Antibody Fv substitutions against a HicB-like antitoxin

The target is a bacterial protein containing a HicB-like antitoxin domain.

Target sequence: MHQYVVIYERPEGALNWGAYVPDLPGCIAVGDSLDEVKAEMATAIALHLEALQRHGYAIPLPSSVAGTVSVA

Starting Fv, numbered sequentially along each chain: VH: QVQLVQSGAEVKKPGASVKVSCKASGYTFTNSWIHWVRQAPGQGLEWMGYILFLDGKTKYHQNFKDRVTMTRDTSISTAYMELSRLRSDDTAVYYCAREYLSPNGPYSMDYWGQGTTVTVSS VL: DIVMSQSPSSLSASVGDRVTITCKSSQSLYLSDLNLNRLAWYQQKPGKSPKLLIYWGSNLASGVPDRFSGSGSGTDFTLTISSLQPEDFATYYCQQDKSPTTFGQGTKLEIK

None of these binders was made or tested; all structures and binding effects are predictions.

1. Heavy-chain Tyr50→Leu + Glu99→Ile replaces residues that both hydrogen-bond to and rest against target His55, with Glu99 also forming a salt bridge to target Arg54. The mutant is predicted to weaken binding, so the starting design remains the running best. No reliable pose emerges, but aliphatic side chains cannot supply those polar bonds, which probably explains the loss.

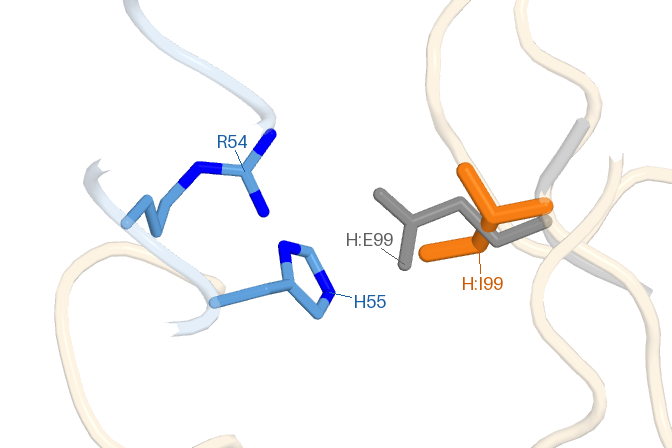
Heavy-chain Glu99→Ile beside target Arg54 and His55, with the old side chain gray, the new one orange and target residues blue. Dashes in these pictures mark polar contacts in a single prediction; the text goes by what most predictions agree on, which may be fewer bonds.

2. Light-chain Leu31→Ile alters a side chain lying against target Glu50. It is predicted to be tolerated, with no gain, and is not kept. Isoleucine only grazes Glu50, and heavy-chain Lys57 loses its hydrogen bond to the target Gly56 backbone, suggesting that neither contact is critical.

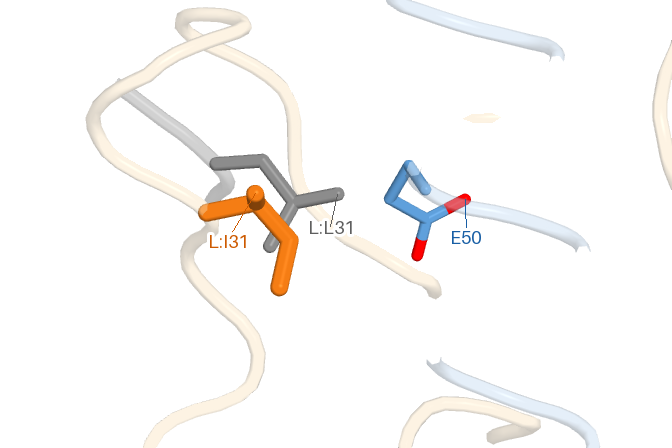
Light-chain Leu31→Ile beside target Glu50.

3. Light-chain Arg38→Lys changes a positive residue close to the likewise positive target Arg54. The substitution is computed to be unfavorable and is dropped. The pose is uncertain; since the charge is unchanged, arginine's shape or hydrogen-bonding ability may matter.

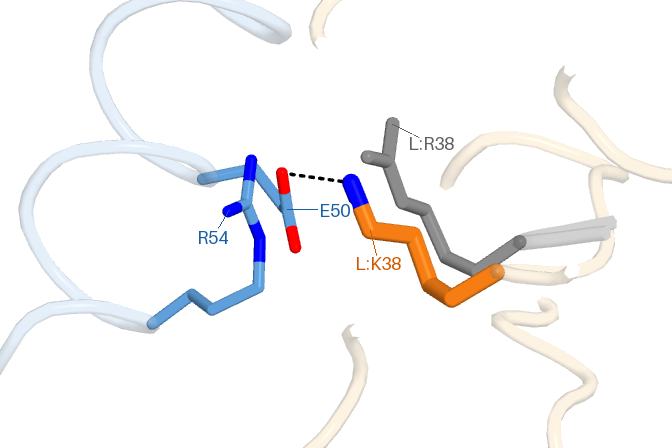
Light-chain Arg38→Lys with target Glu50 and Arg54.

4. Light-chain Arg38→Val + Asp97→Tyr removes both the like charge near target Arg54 and the aspartate that forms a salt bridge with it. This is expected to reduce affinity, and the running best stands. The new contacts cannot be assigned, but losing the salt bridge may outweigh any relief from repulsion.

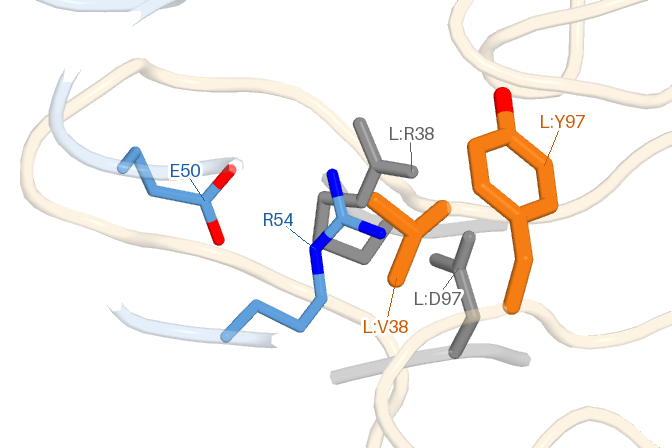
Light-chain Arg38→Val + Asp97→Tyr with target Glu50 and Arg54.

5. Heavy-chain Trp33→Tyr + Lys57→Arg + Asn104→Ser changes a tryptophan against target His55 and Tyr57, a lysine contacting target Gly56 and Tyr57, and an asparagine with no stable contact. The combination is expected to hurt binding and is discarded. A smaller ring at position 33 might cover the target less well, though there is no dependable pose to support this.

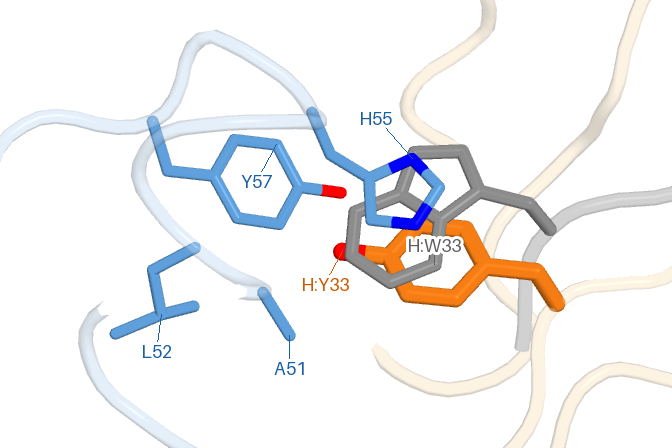
Heavy-chain Trp33→Tyr among target Ala51, Leu52, His55 and Tyr57.

6. Heavy-chain Asn31→Leu + Pro103→Ser replaces an asparagine that brushes target Pro25 and Gly26 and a proline resting on target Ile28. The pair is predicted to strengthen binding greatly and becomes the running best. Leu31 packs against Pro25, while Ser103 makes a backbone-to-backbone hydrogen bond with Gly26, bonds to the Ile28 backbone and touches target Ala44. Nearby, heavy-chain Ser102 gains a hydrogen bond to the Gly26 backbone, and heavy-chain Leu101 and Asn104 settle against target Leu52 and Ile28, respectively. Serine has a backbone NH and a hydroxyl that proline lacks, which probably suits this exposed target backbone, although the leucine's nonpolar packing may share the credit.

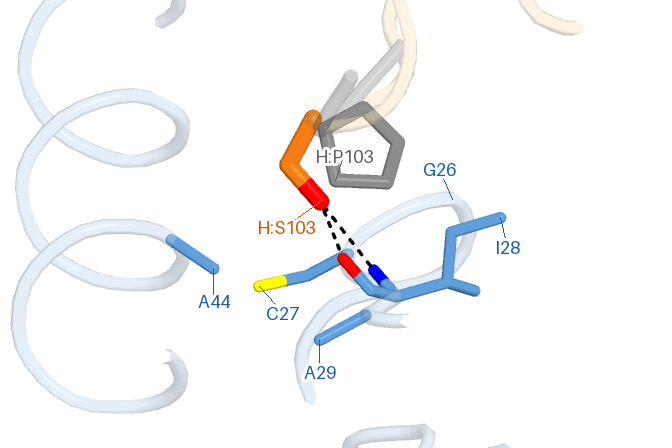
Heavy-chain Pro103→Ser with target Gly26, Cys27, Ile28, Ala29 and Ala44.

7. Heavy-chain Leu101→Tyr + Tyr107→Phe + light-chain Leu36→Val alters residues facing a target helix. Leu101 contacts target His48 and Leu52, Tyr107 covers target Leu47 and Ala51, and Leu36 just reaches Leu47. The mutant is predicted to be severely damaging and is dropped. It has no trustworthy pose; tyrosine may be too bulky at position 101, but the substitutions are not tested separately.

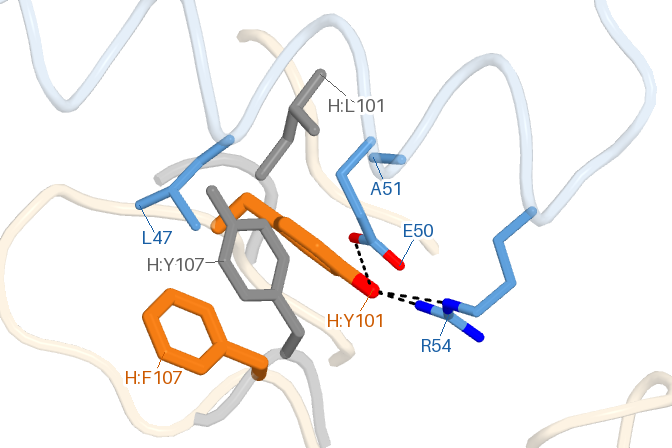
Heavy-chain Leu101→Tyr + Tyr107→Phe near target Leu47, Glu50, Ala51 and Arg54, with the old binder overlaid on the new pose.

8. Heavy-chain Leu52→Phe enlarges a residue packed against target Tyr57. It is expected to enhance affinity and is carried forward. The phenylalanine makes only glancing contact with Tyr57, so the contacts do not explain the gain.

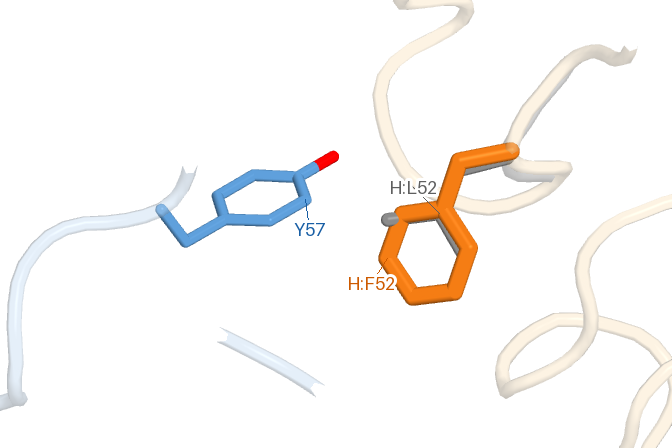
Heavy-chain Leu52→Phe beside target Tyr57.

9. Heavy-chain Phe52→Ala + Ser102→Thr removes that ring near target Tyr57 and adds a methyl group to a serine lying against target Gly26. The result is computed to be unfavorable, and neither is kept. Ala52 still grazes Tyr57, but Thr102 has no lasting contact and heavy-chain Leu101 loses its packing with target Leu52. The branched threonine may displace the CDR-H3 loop, and losing the ring may also contribute.

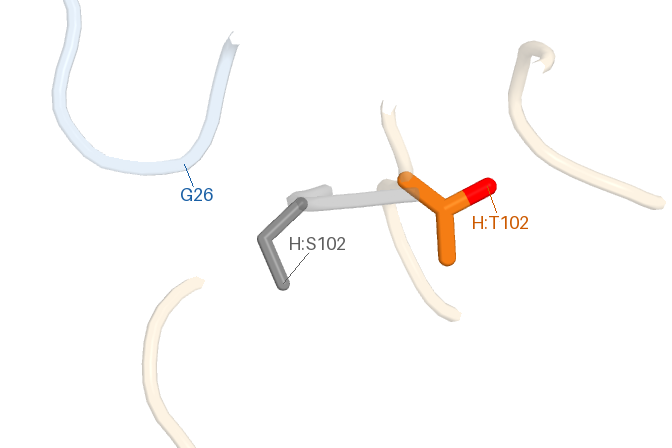
Heavy-chain Ser102→Thr beside target Gly26.

10. Light-chain Lys98→Leu + Thr101→Ser changes CDR-L3 residues that do not consistently touch the target. Predicted binding is about the same, leaving the running best in place. Leu98 just reaches target Arg54 and Ser101 makes no stable contact, consistent with peripheral roles.

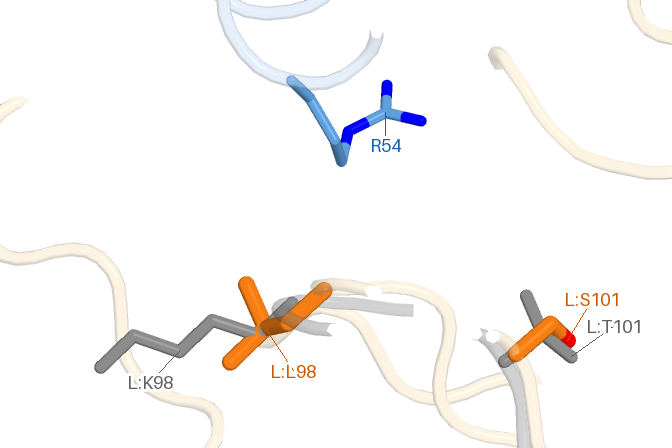
Light-chain Lys98→Leu + Thr101→Ser with target Arg54.

11. Heavy-chain Lys57→Asn + light-chain Lys98→Leu replaces two lysines: the first bonds to the target Gly56 backbone and lies along target Tyr57, while the second has no regular partner. The mutant is computed to be neutral and is not retained. Asn57 only brushes Tyr57, Leu98 grazes target Arg54, and heavy-chain Asp55 stops packing against Tyr57. The lost contacts therefore appear dispensable.

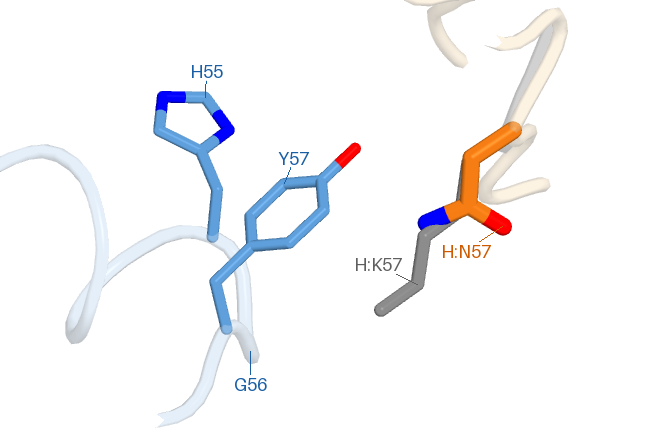
Heavy-chain Lys57→Asn with target His55, Gly56 and Tyr57.

12. In heavy-chain Asn104→Gly + Gly105→Ser + light-chain Lys98→Leu, only Asn104 starts with a stable contact, against target Ile28. The combination is predicted to be advantageous and becomes the running best. Neither Gly104 nor Ser105 holds a target contact and Leu98 only skims target Arg54, but heavy-chain Ser103 now packs against Ile28. Moving the flexible glycine may let the loop seat better. Leu98 also appears in neutral mutants, which points toward the loop changes without isolating them.

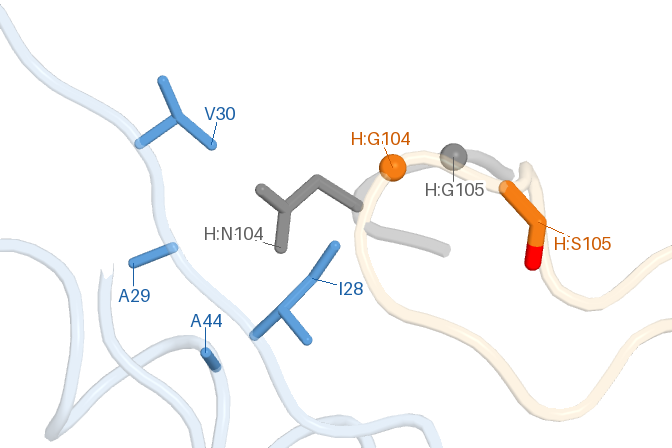
Heavy-chain Asn104→Gly + Gly105→Ser with target Ile28, Ala29, Val30 and Ala44.

13. Heavy-chain Lys57→Asn + light-chain Pro100→Gly + Thr101→Ser replaces a lysine that bonds to the backbone of target His55 and Gly56 and rests on target Tyr57, along with light-chain residues lacking stable contacts. Little change in affinity is expected, and the running best stays. Asn57 grazes Tyr57, while heavy-chain Trp33 loses its packing with Tyr57, heavy-chain Tyr50 its bond to His55, and heavy-chain Glu99 its packing with His55. Light-chain Arg38 may compensate, gaining a salt bridge to target Glu50 and contact with target Arg54.

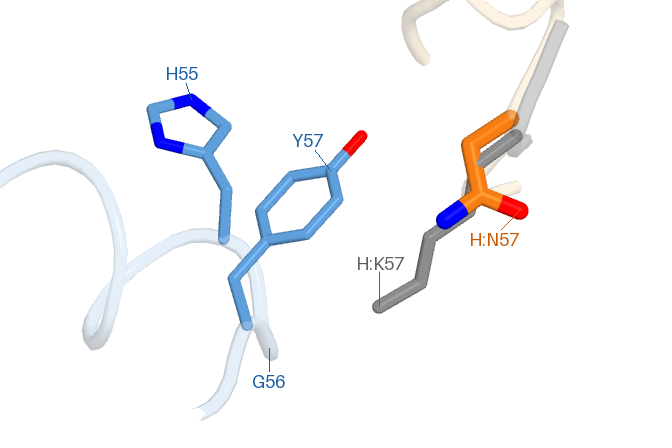
Heavy-chain Lys57→Asn beside target His55, Gly56 and Tyr57.

14. Heavy-chain Trp33→Tyr + light-chain Leu31→Tyr + Asp97→Thr affects, respectively, packing with target His55 and Tyr57, packing with target Glu50, and the salt bridge and packing with target Arg54. The mutant is expected to reduce affinity sharply and is discarded. Its pose is unresolved, but Trp33→Tyr and loss of Asp97 each occur in earlier unfavorable mutants, making both plausible causes.

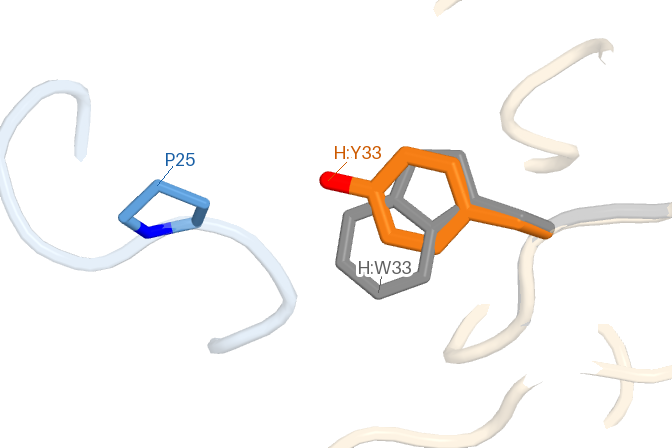
Heavy-chain Trp33→Tyr with target Pro25, the old binder overlaid on the new pose.

15. Heavy-chain His35→Asp + light-chain Asp97→Gln changes a histidine that lightly touches target His55 and the aspartate paired with target Arg54. This is computed to be highly unfavorable and is not kept. Asp35 finds no stable contact, Gln97 only brushes Arg54, and heavy-chain Tyr50 loses its hydrogen bond to His55. A new bond from the heavy-chain Tyr107 backbone to Arg54 apparently cannot replace the salt bridge, and an unpaired charge at position 35 may add to the cost.

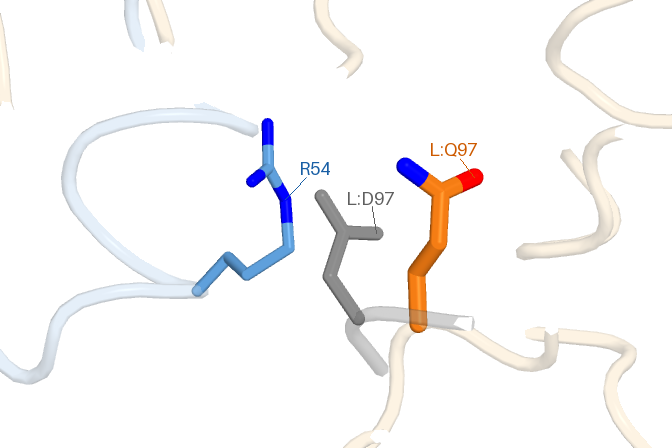
Light-chain Asp97→Gln beside target Arg54.

The best design overall is mutant 12, which is predicted to bind far more strongly than the starting Fv. It carries heavy-chain Asn31→Leu + Leu52→Phe + Pro103→Ser + Asn104→Gly + Gly105→Ser + light-chain Lys98→Leu, and its interface is modelled with confidence.

Final sequence: VH: QVQLVQSGAEVKKPGASVKVSCKASGYTFTLSWIHWVRQAPGQGLEWMGYIFFLDGKTKYHQNFKDRVTMTRDTSISTAYMELSRLRSDDTAVYYCAREYLSSGSPYSMDYWGQGTTVTVSS VL: DIVMSQSPSSLSASVGDRVTITCKSSQSLYLSDLNLNRLAWYQQKPGKSPKLLIYWGSNLASGVPDRFSGSGSGTDFTLTISSLQPEDFATYYCQQDLSPTTFGQGTKLEIK

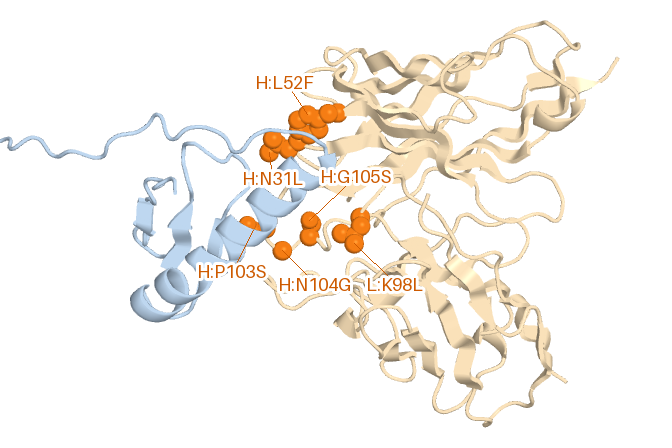
The final complex, with the target pale blue, the binder pale orange and side chains that differ from the start as orange spheres.

The predictions favor small polar residues at heavy-chain 102 and 103 to hydrogen-bond with the target backbone at Gly26 and Ile28, together with a nonpolar heavy-chain Leu31 against target Pro25. Around target Arg54 and His55, they favor acidic side chains at heavy-chain 99 and light-chain 97, plus the aromatic heavy-chain Trp33 and Tyr50. Heavy-chain Leu101 and Tyr107 and light-chain Leu34 and Trp56 provide hydrophobic cover for the target helix from Ala46 to Leu52. Phenylalanine at heavy-chain 52 and arginine at light-chain 38 are preferred for reasons the contacts leave unclear, whereas heavy-chain 57 tolerates asparagine.

The changes to avoid, judged from combined substitutions, are removing the acidic partners of target Arg54, replacing the aromatics around target His55, and adding bulk or branching at heavy-chain 101 and 102.